Scientist: How does a nanobody grip a surface where greasy and aromatic side chains lie right beside charged ones? That is the problem posed by this site on a DUF3108 domain-containing protein from Nitrincola.

The target is: MFKLTLVTLFTAGLLGTSSLQANQSESKTPDQVMHLYGDTLVFDVLRSGRTIGTHRLDFSEEQGMLRVDVEMDLNIRFMALFSYQYRYLASEWWSNGQLQRLDVRIDDDGDLTELSAQREGDYIHLVQGSQSRQIPAELLTTNHWNVALLSQSAVLNTLTGEISQLAVEFLGDATAPAGGKEVPVRQYRLGGELEDTDTWYDDQGRWLGMEFSARDDSRIRLINRTIGGQGE

The starting nanobody is: QLQLVESGGGLVQPGGSLRLSCEASGFPVSRMYDYWYRQAPGKQRELVAFITKGGSTNYADSVKGRFTISRDNAKNTVYLQMNSLRPEDTAIYYCVTVRATLFSIPEYWGKGTPVTVSS

A model of the two together, with the target as the first chain:
């Protein structure tokens, strides 16, 4: 229950670098994000070591904003004859590091859901089904491409439309597969309401993967396909 | 917790009919993959029929044209209508349900209901 050591007291310099050289939440321009990632970031998604699909992000500039289009497309076969299919589509528009618009569509094996959000001055108007509400305008989303996620205490969960409390723990230096190579990363645990997801970034702040355990103890892992493969 | 209770088995003459029922509690059958297995004495379990969340059905070749799987969402029940029964249909019939999610694909099995086809 406790026994968190006070040692973290002063690795503040190291914990301070958990935002990768940011002392404040800084916005990234479309050019800065596309310099980090190019146009496209792709992961293979594995369930218990077997590939079940892909998670893809496409970065572009639209009317001066960063646009991030996200697609997760999964197929899990079970009982020899069944196929569970999951498709998540999101588009995020960012200006000055703040969310301007979000559209999410989920096809969960035929169960369709939608969520949309639009910034209106100092708040975001979020619509989910027949319900609408106001949420804080400065929230980041649970799409991990933005390393500033590591400095947040709350995020907008794009799967549920809820504001999730976030507790970030630095786990240390490690390596992770990316583009067919093992690449140095810094590894973090996202706790609180996100059920202890592990995520990792390189020294430039690029998202290289994540992993978590499902309720049935299967491991879901995203392995970066695009970074570190060409000319790296 | 999800529970499955089968009923409708029994003794029937060749050529006869039975309707098996599988009543689920704890979760709606409309959101699950439902199927029937059977196991004859001394044999391996055999998939008989299934119905997807979307209502698509499939049948083992040995029962095609004679058996029909269906679902009544209001009663939270899956049925297996068995017509033109043969002695080789004699088995214990199990209702099986899978609630597939992104993170979990657990199977839930009923206790089985015996069917005997004999003159």
């Amino acid at each position: 229950m406790f026994k968190l050591t006070l040692v973290t007291l002063f690795t503040a310099g190291l914990l301070g670098t958990s935002s990768l050289q940011a002392n404040q939440s800084e916005s990234k321009t479309p050019d800065q994000v596309m310099h980090l990632y190019g146009d496209t970031l792709v992961f293979d998604v594995l369930r218990s070591g077997r590939t079940i699909g892909t998670h893809r992000l496409d970065f572009s500039e639209e009317q001066g904003m960063l646009r991030v289009d996200v697609e997760m497309d999964l197929n899990i076969r079970f009982m020899a004859l069944f196929s569970y299919q999951y498709r998540y589509l999101a588009s995020e528009w960012w200006s000055n590091g703040q969310l301007q618009r979000l559209d999410v569509r989920i096809d969960d094996d035929g169960d369709l859901t939608e969520l949309s959000a639009q910034r209106e001055g100092d708040y975001i108007h979020l619509v989910q089904g027949s319900q609408s509400r106001q949420i804080p305008a400065e929230l980041l989303t649970t799409n991990h491409w933005n390393v500033a996620l590591l400095s947040q205490s709350a995020v907008l969960n794009t799967l549920t439309g809820e504001i999730s409390q976030l507790a970030v723990e630095f786990l240390g230096d490690a390596t992770a597969p990316a583009g067919g190579k093992e690449v140095p990363v810094r590894q973090y645990r996202l706790g609180g309401e996100l059920e202890d997801t592990d995520t990792w970034y390189d020294d430039q702040g690029r998202w290289l993967g994540m992993e978590f355990s499902a309720r049935d103890d299967s491991r879901i892992r995203l392995i970066n396909r695009t970074i570190g493969g060409q000319g790296e | 917790q999800l529970q499955l209770v089968e009923s409708g088995g029994g003794l029937v003459q060749p050529g006869g009919s039975l309707r098996l029922s599988c009543e689920a509690s704890g979760f709606p059958v409309s959101r699950m993959y439902d199927y029937w297995y059977r196991q004859a004495p001394g044999k391996q379990r055999e998939l008989v029929a299934f119905i997807t969340k979307g209502g698509s059905t499939n049948y083992a070749d040995s029962v095609k044209g004679r058996f029909t799987i269906s679902r009544d969402n209001a009663k939270n029940t899956v049925y297996l209508q068995m017509n033109s029964l043969r002695p080789e249909d004699t088995a214990i019939y199990y209702c099986v349900t899978v609630r597939a999610t992104l993170f979990s694909i657990p199977e839930y099995w009923g206790k089985g209901t015996p069917v005997t086809v004999s003159s």

Colleague: It has to cover the nonpolar parts without stranding charges away from water. All structures and binding effects here are computed, not measured.

Scientist: Binder Ile105, in CDR3, rests against target Ile76 and Phe78. Does Ile105Glu undermine what the starting design does well?

Colleague: Yes, it undermines predicted binding, so the start remains the incumbent. Glu105 cannot be placed reliably, but burying a charge against those nonpolar residues is probably costly.

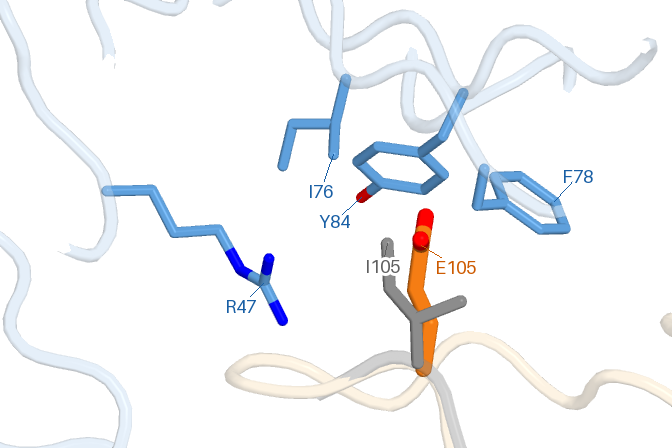
Ile105Glu is overlaid on the earlier pose, with the old side chain gray, the new one orange, and target Arg47, Ile76, Phe78 and Tyr84 blue. These views use one predicted model apiece and draw its polar contacts as dashes; the text goes by what most predictions agree on, which may be fewer bonds.

Scientist: Arg99 in CDR3 has no steady target contact. What happens to affinity with Arg99Glu?

Colleague: Predicted affinity rises, and this variant becomes the incumbent. Glu99 forms a salt bridge with target Arg215, likely turning repulsion into attraction. Binder Pro106 also meets target Asp216.

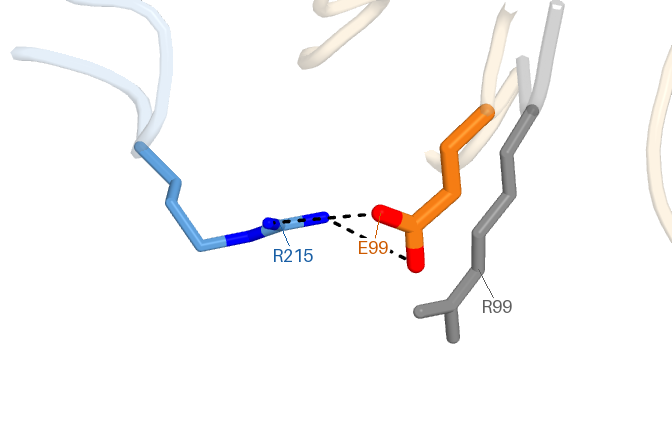
Arg99Glu is shown with target Arg215.

Scientist: Would Pro106Leu, at that CDR3 contact with Asp216, be a gain or a loss?

Colleague: A predicted gain, and it is kept. Leu106 still touches Asp216, while binder Ser104 gains a hydrogen bond to the target's Arg215 backbone. Removing proline may let the loop settle better.

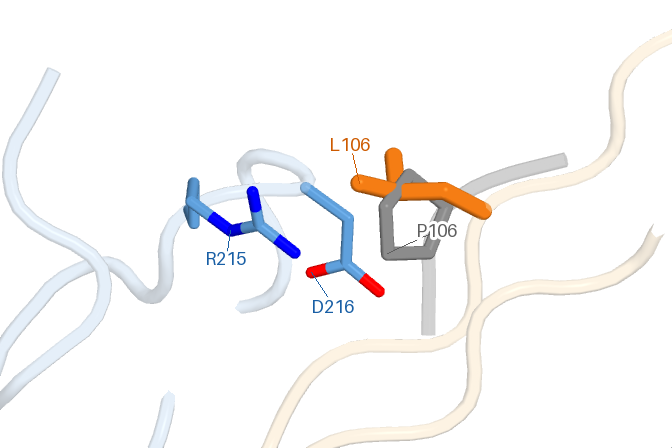
Pro106Leu is shown with target Arg215 and Asp216.

Scientist: Glu107 in CDR3 lies against target Met79. Does Glu107Leu weaken the interaction?

Colleague: No, the modelled interaction is essentially unaffected, and Glu107 stays. Leucine also touches Met79, suggesting that this contact needs no charge.

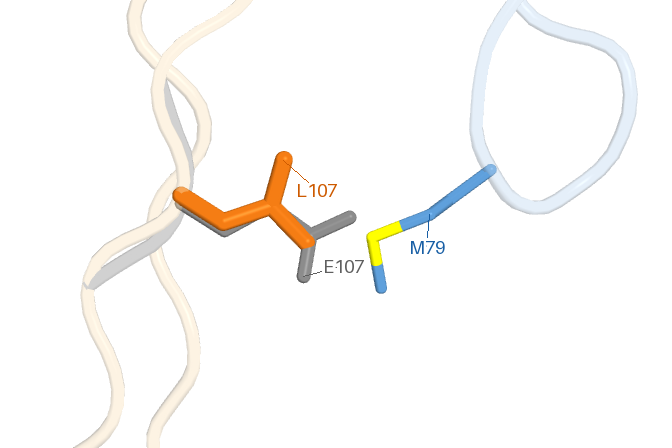
Glu107Leu is shown with target Met79.

Scientist: In CDR3, Ala100 touches target Phe78 and Tyr84, and Glu107 touches Met79. What is the impact of Ala100Met with Glu107Arg?

Colleague: Computed binding strength decreases, so neither is kept. Met100 retains both partners, Arg107 shifts to Phe78, and binder Tyr33 loses Phe78. Crowding is plausible, though this pair alone cannot assign blame.

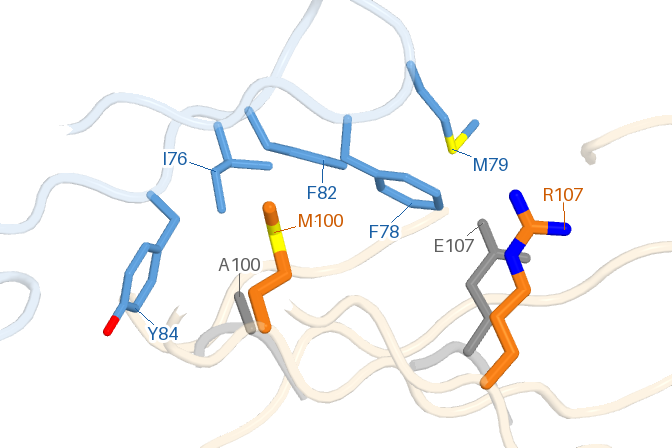
Ala100Met and Glu107Arg are shown with target Ile76, Phe78, Met79, Phe82 and Tyr84.

Scientist: Tyr33 in CDR1 contacts target Phe78 and Phe82 and hydrogen-bonds to Asp109, while binder Leu106 touches target Asp216. Does Tyr33Glu with Leu106Tyr undermine the incumbent?

Colleague: Yes, in the prediction, and both are dropped. Glu33 keeps only Phe82, while Tyr106 adds contact with target Arg215 and a hydrogen bond to the Asp216 backbone. An acid near Asp109 may be unfavorable, but neither mutation is isolated.

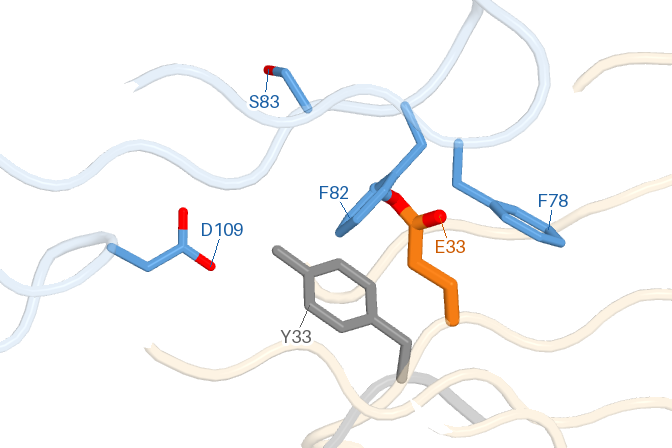
Tyr33Glu is shown with target Phe78, Phe82, Ser83 and Asp109.

Scientist: Thr101 in CDR3 only grazes target Tyr84 and Arg215. What happens to affinity with Thr101Ser?

Colleague: Predicted affinity holds steady, and the incumbent stands. Serine still brushes Tyr84, so threonine's methyl group seems to contribute little.

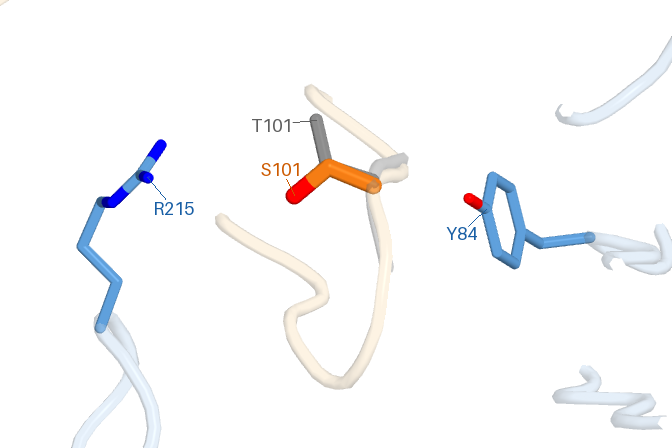
Thr101Ser is shown with target Tyr84 and Arg215.

Scientist: Thr52 in CDR2 sits against target Phe82. Would Thr52Asp be a gain or a loss?

Colleague: A computed gain, carried forward. Asp52 touches the same ring. Elsewhere, binder Leu106 gains target Arg215, while binder Phe103 and Ser104 each lose an interaction. These contacts don't explain the improvement.

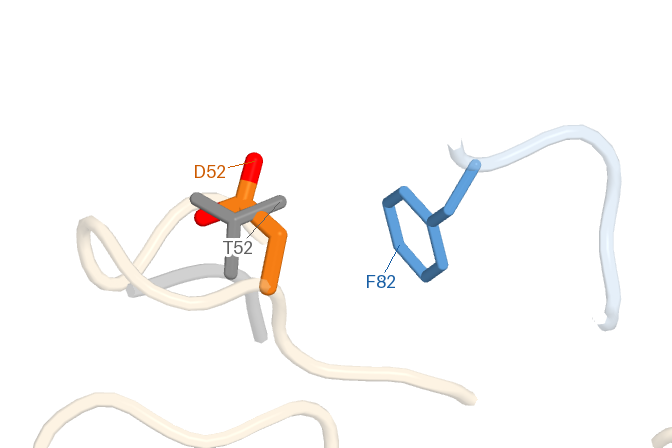
Thr52Asp is shown with target Phe82.

Scientist: Does Ala100Met alone, at the CDR3 contact with target Phe78 and Tyr84, weaken the interaction?

Colleague: Yes, it weakens the predicted interaction, so alanine stays. Methionine reaches both rings, but binder Tyr33 again loses Phe78, and binder Val96 and Glu107 lose target Met79. The extra bulk probably disturbs neighboring packing.

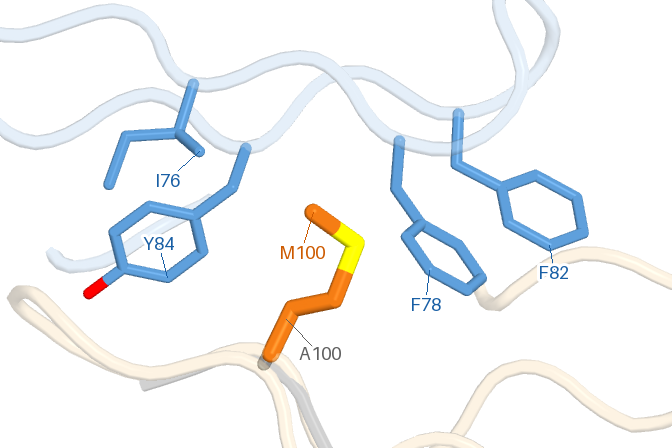
Ala100Met is shown with target Ile76, Phe78, Phe82 and Tyr84.

Scientist: In CDR2, Phe50 contacts target Ala80 and Phe82, and Asp52 also meets Phe82. How does Phe50Gly with Asp52Gly affect binding strength?

Colleague: Modelled binding strength increases, giving a new incumbent. The glycines hardly reach the target, but binder Tyr35 and Asn58 now meet target Leu81. Together, the mutations may make room for that target loop.

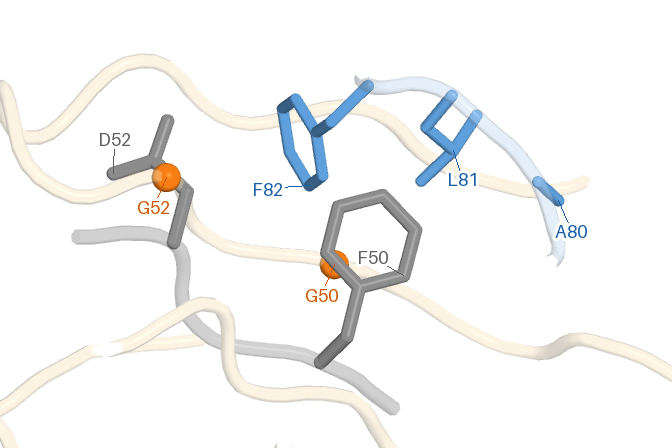
Phe50Gly and Asp52Gly are shown with target Ala80, Leu81 and Phe82.

Scientist: Binder Tyr33 still engages target Phe78, Phe82 and Asp109. Does Tyr33Ala undermine that arrangement?

Colleague: Yes, predicted binding is far worse, and tyrosine stays. Alanine touches both phenylalanines but loses the hydrogen bond to Asp109. That bond and tyrosine's broad ring probably both matter.

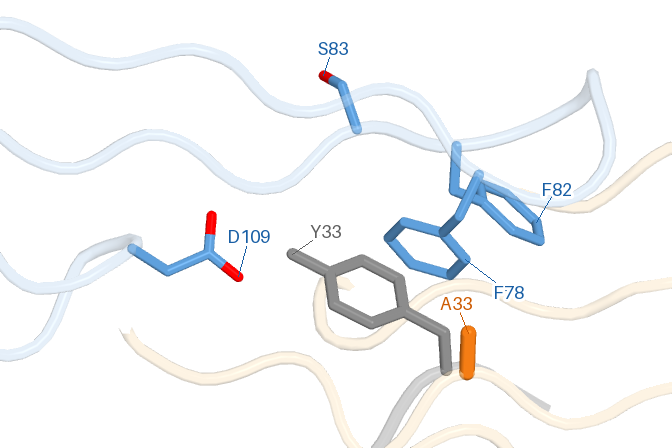
Tyr33Ala is shown with target Phe78, Phe82, Ser83 and Asp109.

Scientist: Ser104 in CDR3 touches target Asp216 and hydrogen-bonds to its backbone. What happens to affinity with Ser104Val?

Colleague: Expected affinity is about the same, so serine remains. Valine lies against target Arg215 and Asp216, perhaps offsetting the lost bond with packing.

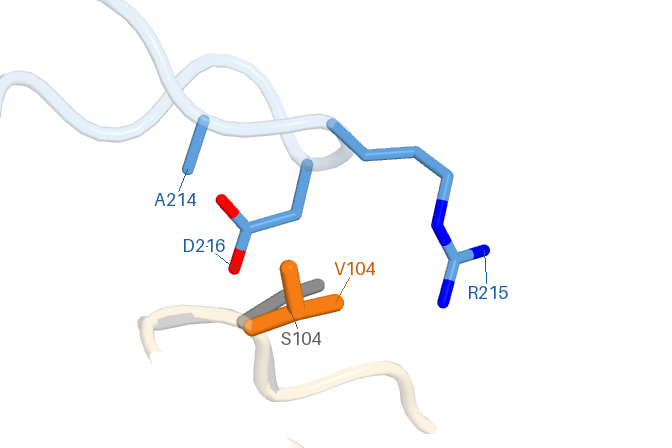
Ser104Val is shown with target Ala214, Arg215 and Asp216.

Scientist: Gly50 in CDR2 just skims target Leu81 and Phe82. Would Gly50Phe be a gain or a loss?

Colleague: A predicted loss, so glycine stays. The ring contacts target Ala80, Leu81 and Phe82, but binder Tyr35 and Asn58 lose Leu81. This suggests that space at position 50 helps, while Gly52's own contribution remains unresolved.

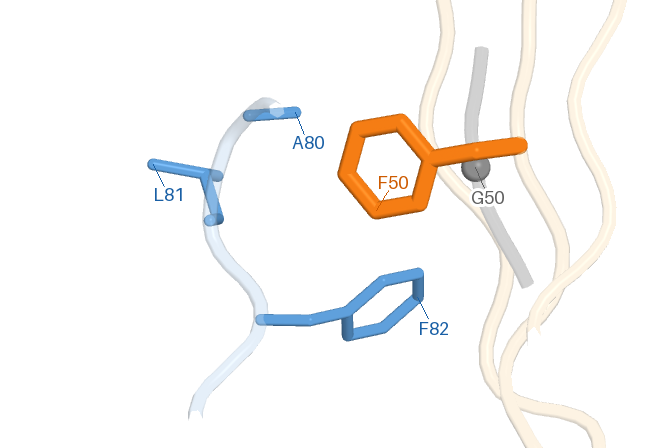
Gly50Phe is shown with target Ala80, Leu81 and Phe82.

Scientist: Asn58 in CDR2 meets target Leu81, and binder Thr101 grazes target Tyr84 and Arg215. Does Asn58Tyr with Thr101Phe weaken the interaction?

Colleague: Yes, the computed interaction weakens, and neither is kept. Tyr58 retains Leu81, Phe101 makes only glancing contacts, and binder Phe103 loses its backbone hydrogen bond to target Ser218. Either ring might disturb the fit.

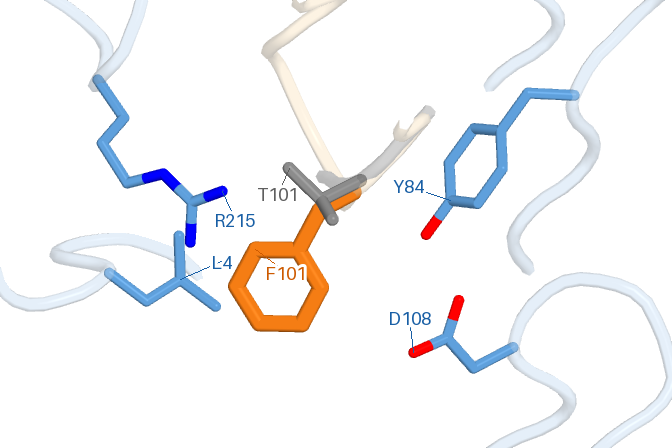
Thr101Phe is shown with target Leu4, Tyr84, Asp108 and Arg215.

Scientist: Which design ranks best overall?

Colleague: The one carrying Phe50Gly, Thr52Gly, Arg99Glu and Pro106Leu relative to the start. Its predicted binding is far better, and its interface is confidently modelled.

Its sequence is: QLQLVESGGGLVQPGGSLRLSCEASGFPVSRMYDYWYRQAPGKQRELVAGIGKGGSTNYADSVKGRFTISRDNAKNTVYLQMNSLRPEDTAIYYCVTVEATLFSILEYWGKGTPVTVSS

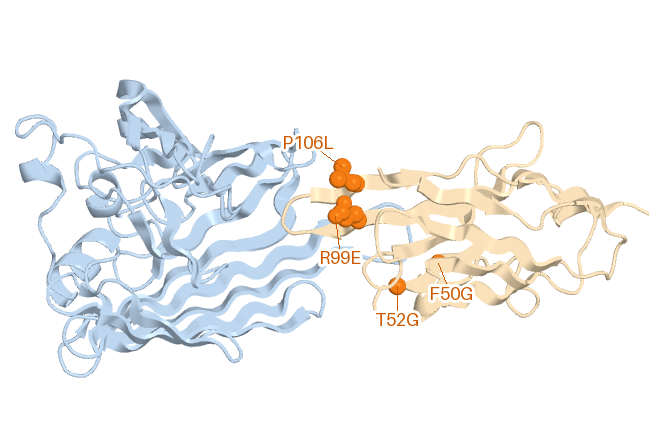
The final complex has the target pale blue and the binder pale orange, with side chains that differ from the start as orange spheres.

Scientist: What does this target want from a binder?

Colleague: The predictions favor nonpolar cover for the target loop from Phe78 to Phe82. Binder Tyr33 supplies some while bonding to target Asp109, helped by binder Tyr35, Tyr37 and a hydrophobic Ile105. Binder Phe103 covers a nonpolar patch including target Phe212 and Ile220, though no variant tests it.

They also favor an acid at binder position 99 facing target Arg215, leucine over proline at 106, and small residues at 50 and 100. Binder positions 101, 104 and 107 tolerate serine, valine and leucine, respectively. They argue against an acid at 105, trimming Tyr33, and adding bulk at 50 or 100, where a larger side chain appears to cost its neighbors their contacts.